# Mutational analysis of a minibinder against a manganese transport regulator

A threonine on a helix of the target, the manganese transport regulator from Coriobacteriia, lies at the heart of the site considered here. Its side chain is part polar and part hydrophobic, much like the surrounding surface, where leucines and an isoleucine are bordered by charged residues. The binder is a helical protein of 89 residues. All structures and binding effects described here are computed, and none is an experimental result.

Target sequence: MLGTSGEDYIKAVLVLRTELGYCRNIDISTLLDVSKASVTRALANLSSCGLIDMVNHDVRLTPEGERLATAILEKYRFFERLLRDAGVDGRIALEEACRMEHCLSEDSFRKLLRYLGG

Starting binder sequence: MTLEEVIKTDDEDDAKEYVRELAKRHGISPLVKVMVFTYLFYLQNDGEEAAEAFLRAFLARKGFSEEKQKEKAAAFAARIEELDAEDNQ

Folding the sequences together gives this model.
């Protein structure tokens, strides 16, 4: 199970690959506004967990990494939509959705969705 | 540091710092910040045609027509120039 920082990094990899078609350490550093050293340490941890691979300076998601990042991003987007539908200001909705995503495990999120009928 | 100066440095760390400051001063979102950085990266390394091609490829992935790609890529470039000029008043 990833910690909050690891979730932010793997989500960033998925977002960047989707938007740019590739993902480099400096893209992550730029997106998250963190040092290149911090990115290197985070990616090493994700790699040791079998979630990413580095191929010619391109950060790629393993099948497991992609599944996890997708689940995290889906959880984030669900809460963002829910908050917006409830009338929460867009900037605040993005910020609070991120916090809500970090507070729930993937298992708890899936159970919550089933309970709510989704 | 001006946009022109950053492009001449051919240093990706200078481009990153330029964009960080630009985003802070003008409230640019994290994703748009990366877009500006990537655009500058291509300007530094491969020139204007490559930078425009990047923007158009990004817009194509979003589903915009070729006509809209040209329009929006030009607008993106022009906006960066405007912000740079504003910062150097």
């Amino acid at each position: 199970m990833l910690g909050t920082s690891g979730e932010d990094y793997i989500k960033a990899v998925l977002v960047l690959r989707t938007e740019l078609g590739y993902c480099r350490n400096i893209d992550i550093s730029t997106l998250l506004d963190v040092s290149k050293a911090s990115v290197t340490r985070a990616l090493a941890n994700l790699s040791s967990c079998g979630l990413i691979d580095m191929v010619n300076h391109d950060v790629r998601l393993t099948p497991e990494g992609e599944r996890l990042a997708t689940a995290i991003l889906e959880k984030y987007r669900f809460f963002e939509r829910l908050l917006r539908d409830a009338g929460v200001d867009g900037r605040i909705a993005l910020e609070e959705a991120c916090r809500m995503e970090h507070c729930l495990s993937e298992d708890s999120f899936r159970k919550l969705l089933r309970y709510l009928g989704g | 540091m001006t946009l022109e100066e950053v492009i001449k440095t051919d240093d990706e760390d200078d481009a990153k710092e330029y964009v960080r400051e630009l985003a802070k001063r003008h409230g640019i979102s994290p994703l748009v910040k990366v877009m500006v950085f990537t655009y500058l990266f291509y300007l530094q390394n491969d020139g204007e045609e490559a930078a425009e091609a990047f923007l158009r490829a990004f817009l194509a992935r979003k589903g915009f027509s070729e006509e809209k790609q040209k329009e929006k890529a030009a607008a993106f470039a022009a906006r960066i120039e405007e912000l740079d000029a504003e910062d150097n008043q």

In the starting model, binder helix 3 lays Pro30, Lys33, Val34 and Phe37 across a patch formed by target Leu16, Ile26, Thr30 and Leu31. Helix 2 reaches target Ser29, Asp33 and Lys36, while helix 4 meets target Glu19 and Leu20. Each variant is built on, and compared with, the best design so far, called the template. Mutations always refer to the binder.

## E17D

Binder Glu17, in helix 2, has no stable contact with the target, and E17D shortens it by a methylene group. The modelled interface is essentially unchanged, and the starting design remains the template. Asp17 also finds no partner, so retaining the charge at a position outside the interface probably matters little. Elsewhere, binder Arg61 shifts its hydrogen bonding from the backbone of target Glu19 and Leu20 to that of Thr18.

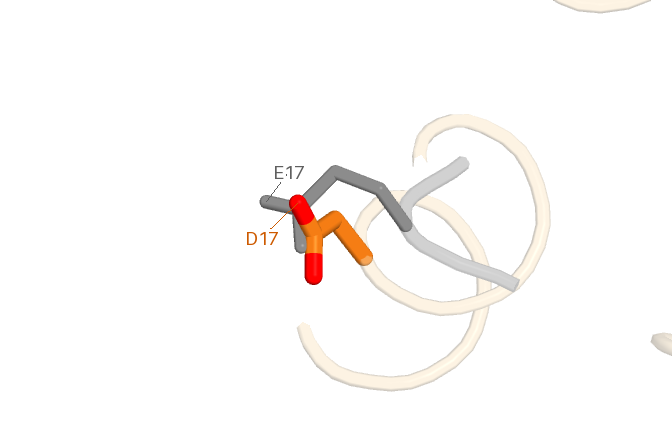
E17D is shown with the old side chain in gray and the new one in orange; target residues, blue in the close-ups, are too distant to appear here. Each close-up shows one of several predicted models, with close polar atoms joined by dashes; only those that persist from model to model count as bonds in the text.

## E12P and F54L

E12P replaces a helix 2 glutamate that forms a salt bridge with target Lys36, and F54L replaces a helix 4 ring resting on target Leu20. The pair is predicted to diminish binding sharply and is discarded. The binder can no longer be placed reliably on the target. Proline may disturb the helix as well as removing a charge, and leucine may cover Leu20 less well, but their effects cannot be separated.

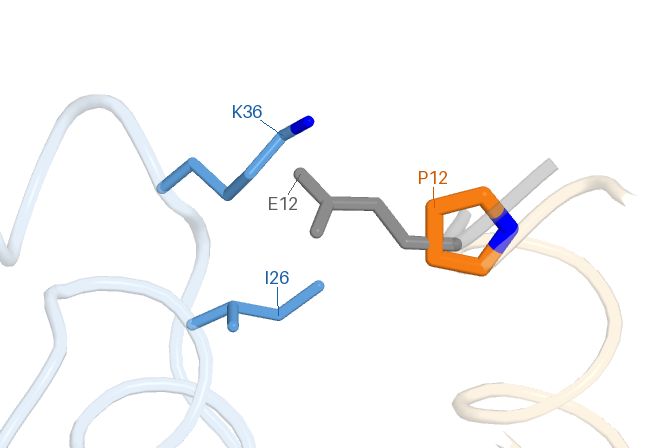
E12P is shown with target Ile26 and Lys36.

## F58Y

Binder Phe58, in helix 4, lies against target Glu19, and F58Y adds a hydroxyl to its ring. The modelled interface improves, making this variant the template. Tyr58 keeps the packing and donates a hydrogen bond to Glu19, although binder Arg61 loses its packing against target Leu20. The benefit plausibly comes from adding a polar contact while preserving a bulky, largely nonpolar side chain.

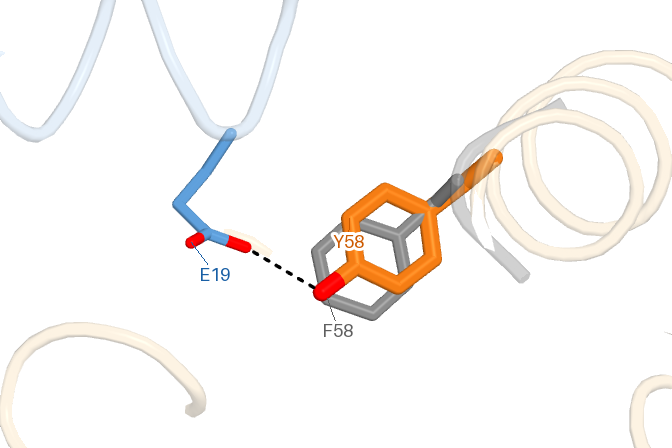
F58Y is shown beside target Glu19.

## R20W

In helix 2, binder Arg20 rests against the target's loop residue Asp33. With tryptophan in its place, the modelled interface deteriorates severely, so arginine stays. Trp20 still touches Asp33, and binder Arg61 regains its packing against target Leu20, so the contacts alone do not explain the loss. A rigid, uncharged ring may be a poor neighbour for a carboxylate.

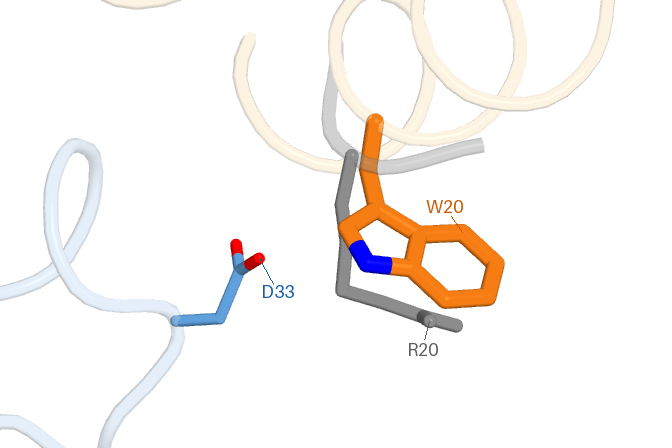
R20W is shown beside target Asp33.

## F41S

Binder Phe41, in helix 3, only grazes target Arg24, and F41S exchanges its ring for a small polar side chain. Predicted binding stays about level, and the template is retained. Ser41 makes no lasting contact with the target, which suggests that the ring contributes little.

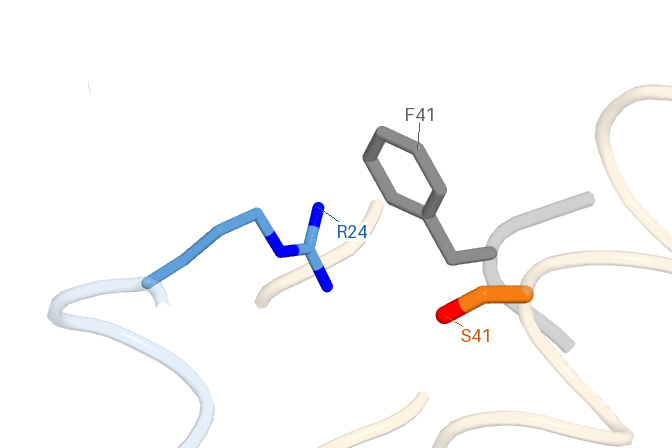
F41S appears with target Arg24.

## F37V and Y58N

F37V shrinks the helix 3 residue that covers target Ile26 and Thr30, while Y58N replaces the tyrosine that lies against target Glu19 and hydrogen-bonds to it. Together they are predicted to diminish binding, and neither is kept. Val37 reaches Thr30 but not Ile26, and Asn58 bonds to the Glu19 backbone without the former packing. Lost nonpolar contact at either position could be responsible.

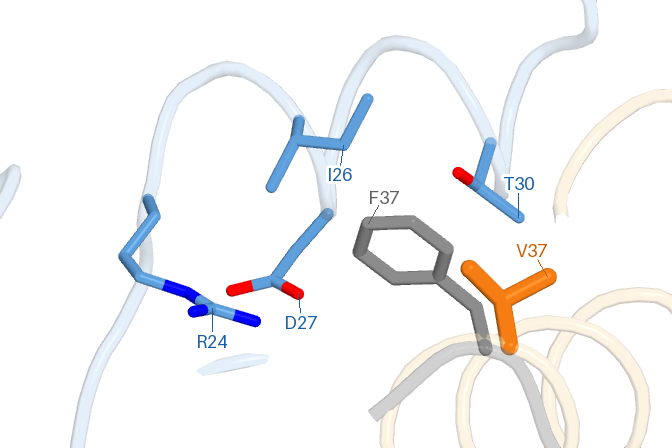
F37V is shown among target Arg24, Ile26, Asp27 and Thr30.

## Y58L

Y58L removes both the ring and the hydroxyl through which binder Tyr58 engages target Glu19. The modelled interface holds steady, and the template keeps its tyrosine. Leu58 settles against target Leu20, as does binder Arg61, and binder Val34 gains contact with target Asp27. Added packing appears to compensate for the missing hydrogen bond, so position 58 has more than one workable solution.

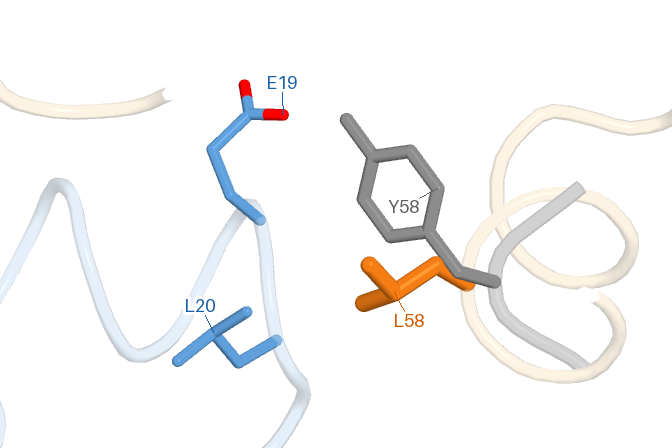
Y58L is shown with target Glu19 and Leu20.

## K33L

Binder Lys33, in helix 3, lies along target Thr30 and hydrogen-bonds to its backbone. Substituting leucine is predicted to diminish binding greatly, and the mutation is dropped. No dependable arrangement of the complex emerges. Leucine offers hydrocarbon but no side-chain donor, so the loss of lysine's long reach and charged tip is a likely cause.

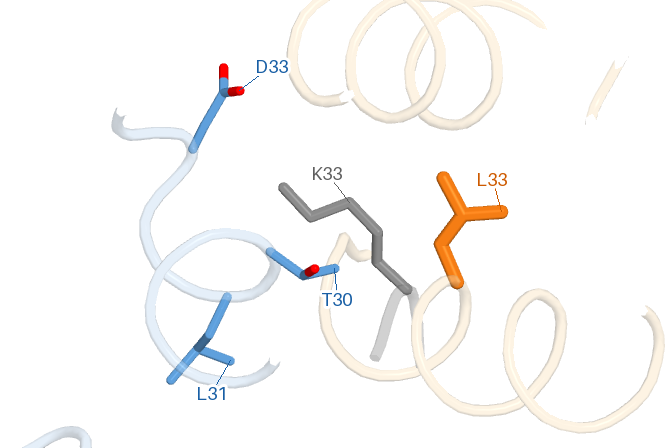
K33L is laid onto the template's pose, beside target Thr30, Leu31 and Asp33.

## F37D

F37D puts a short acidic side chain where binder Phe37 covers target Ile26 and Thr30. The modelled interface deteriorates markedly, leaving the template as it is. Asp37 scarcely reaches Thr30, and binder Asp13 loses its salt bridge to target Lys36, although binder Arg20 gains one to target Asp33. A carboxylate is costly to strip of water and probably cannot replace a ring on this largely nonpolar patch.

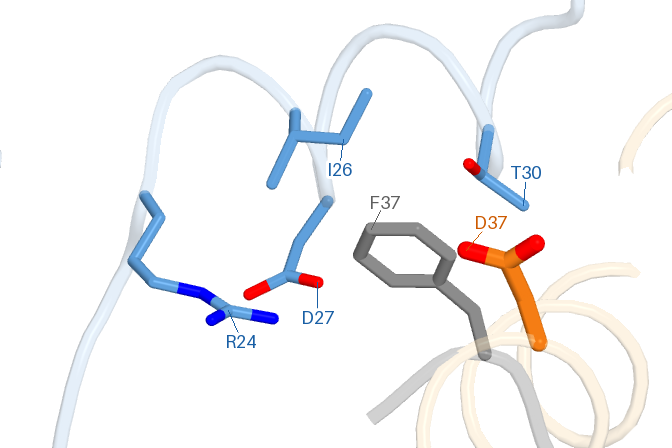
F37D appears among target Arg24, Ile26, Asp27 and Thr30.

## V34Q

Binder Val34, in helix 3, nestles among target Leu16, Thr30 and Leu31. Changing it to the longer, polar glutamine is predicted to diminish binding, and valine is retained. Gln34 keeps those neighbours and adds hydrogen bonds to target Asp27 and the backbone of target Leu31, but binder Lys33 loses its packing against Thr30. Burying an amide among leucines and disturbing the adjacent lysine may cost more than the new bonds return.

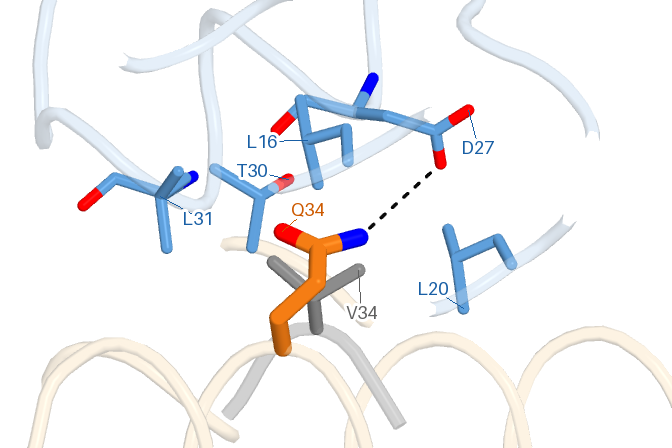
V34Q is shown with target Leu16, Leu20, Asp27, Thr30 and Leu31.

## R20Y and Y58R

R20Y replaces the binder arginine beside target Asp33, and Y58R puts an arginine in place of the tyrosine bonded to target Glu19. The modelled interface deteriorates steeply, and both mutations are set aside. Tyr20 contacts target Thr30 and Asp33 and bonds to the Ser29 backbone, while Arg58 forms a salt bridge with Glu19. These reasonable-looking contacts do not account for the result. By analogy with R20W, an aromatic at position 20 is suspect, though Arg58 may share the blame.

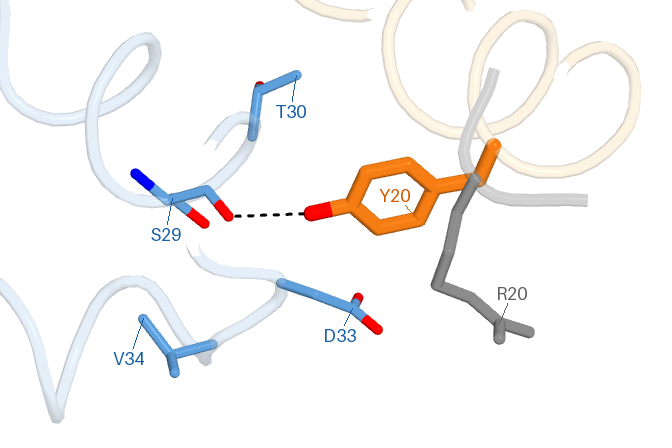
R20Y is shown with target Ser29, Thr30, Asp33 and Val34.

## K16V and R20M

Binder Lys16, in helix 2, rests on target Ser29 and hydrogen-bonds to it and to the backbone of target Val34, while binder Arg20 adjoins target Asp33. K16V and R20M make both positions nonpolar. The combination is predicted to diminish binding and is not adopted. Val16 touches target Ile26, Met20 lies against target Thr30 and Asp33, and binder Phe37 loses contact with Thr30. Removing positive charge near Asp33 may be the cost, but this variant isolates neither mutation.

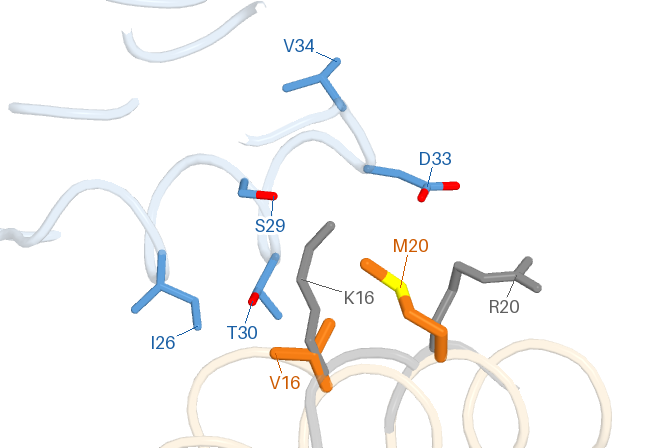
K16V and R20M are shown with target Ile26, Ser29, Thr30, Asp33 and Val34.

## L31I

The binder's Leu31, in helix 3, leans on target Glu19, and L31I moves the branch point of its side chain. There is no appreciable change in predicted binding, so the template stands. Ile31 makes the same contact, suggesting that either shape fits here.

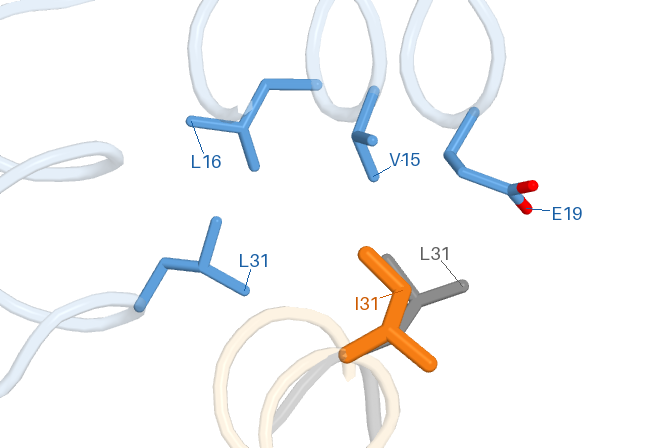
Binder mutation L31I is shown with the target's Val15, Leu16, Glu19 and Leu31.

## R20K

R20K exchanges the binder arginine next to target Asp33 for another long, basic residue. The modelled interface fares about as well as before, and arginine remains in the template. Lys20 lies against Asp33 and forms a salt bridge with it. Set beside the tryptophan, tyrosine and methionine variants, this suggests that a flexible, positively charged side chain is what position 20 needs.

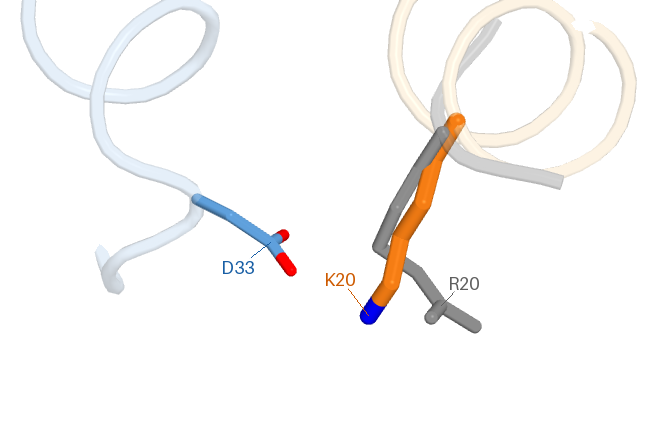
R20K appears beside target Asp33.

## K33V

K33V places a short, branched residue where binder Lys33 runs along target Thr30 and bonds to its backbone. This is predicted to diminish binding drastically, and lysine is kept. As with leucine, the position of the binder becomes uncertain. The shared outcome suggests that hydrocarbon alone cannot substitute for this lysine.

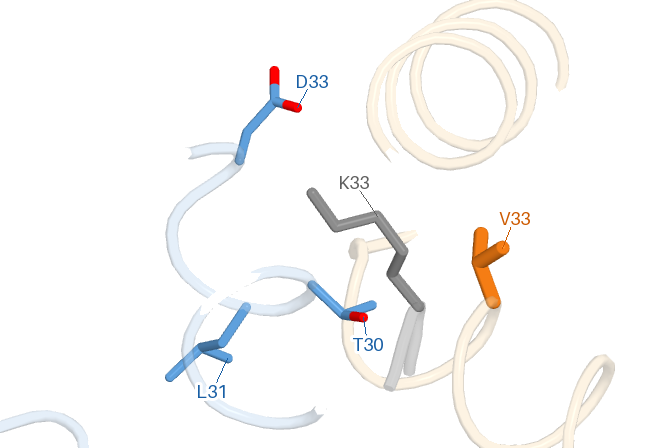
K33V is superimposed on the template's pose, near target Thr30, Leu31 and Asp33.

## F41E

F41E introduces a negative charge where binder Phe41 brushes target Arg24. The mutation is predicted to boost binding and joins F58Y in the template. Glu41 forms a salt bridge with Arg24, and binder Val34 gains contact with target Asp27. Because serine here makes little difference, the gain probably comes from charge pairing rather than removal of the ring.

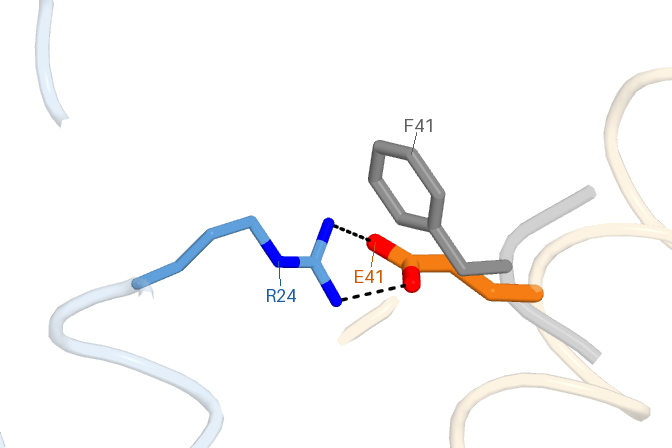
F41E is shown beside target Arg24.

## K16V and T38N

In the current template, binder Lys16 touches target Ile26 and Ser29 and hydrogen-bonds to Ser29 and the backbone of target Val34. Binder Thr38, in helix 3, makes only glancing contact with target Tyr22, Arg24 and Asp27. With K16V and T38N together, the modelled interface improves, and both are carried forward.

Asn38 hydrogen-bonds to Tyr22, Arg24 and Asp27, while Val16 retains only the Ile26 contact. Binder Arg20 takes over hydrogen bonding to Ser29 and binder Lys33 gains a salt bridge with target Asp33, although some packing is lost, including that of binder Phe37 against target Thr30. Asparagine's amide both donates and accepts hydrogen bonds, which plausibly suits its mixed polar neighbours. Neither mutation is tested alone, however, so the credit belongs to the pair.

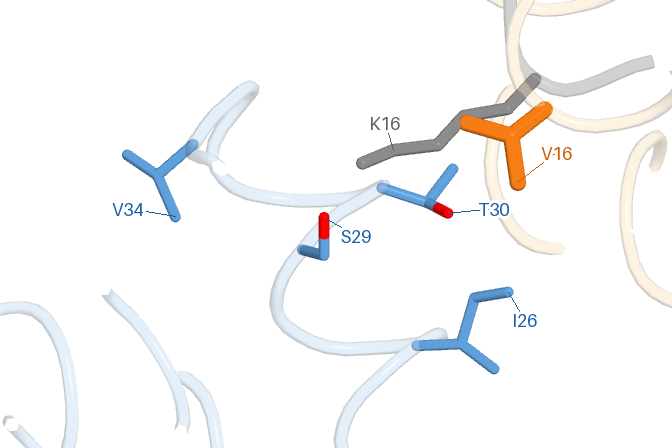
K16V is shown with target Ile26, Ser29, Thr30 and Val34.

## The design with K16V, T38N, F41E and F58Y

The best design overall combines K16V, T38N, F41E and F58Y. It is predicted to bind far better than the starting design, and its interface is modelled with confidence.

Final binder sequence: MTLEEVIKTDDEDDAVEYVRELAKRHGISPLVKVMVFNYLEYLQNDGEEAAEAFLRAYLARKGFSEEKQKEKAAAFAARIEELDAEDNQ

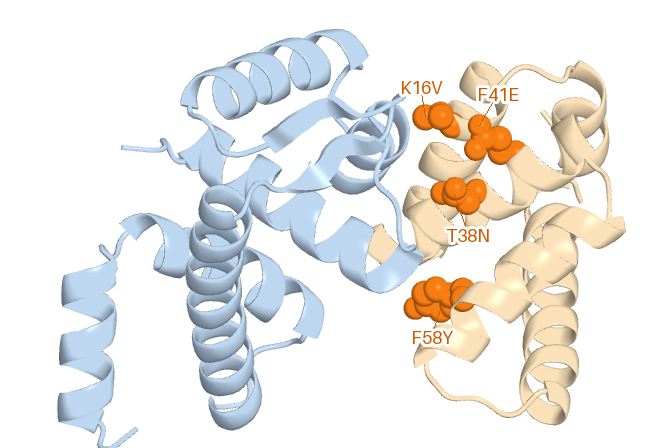
The whole complex is shown with the target in pale blue, the binder in pale orange and the side chains changed by K16V, T38N, F41E and F58Y as orange spheres.

## What the target asks of a binder

The predictions favor an interface carried by binder helix 3, with a nonpolar centre: a compact hydrophobic residue at position 34 against target Leu16, Thr30 and Leu31, and a large one at 37 over target Ile26. Beside them, position 33 calls for lysine, which reaches both the Thr30 backbone and target Asp33.

Around this centre, the models favor complementary polar groups: arginine or lysine at binder position 20 near target Asp33, and glutamate at 41 opposite target Arg24. Asparagine at 38, facing target Tyr22, Arg24 and Asp27, is supported in combination with valine at 16. Binder position 58 accepts tyrosine against target Glu19 or leucine against target Leu20, and position 31 takes leucine or isoleucine.

The predictions argue against aliphatic replacements at binder position 33, aspartate at 37, glutamine at 34, aromatic residues at 20 and the pairing of E12P with F54L. New polar contacts are expected to help most at the border of the nonpolar patch, where they leave the central side chains in place.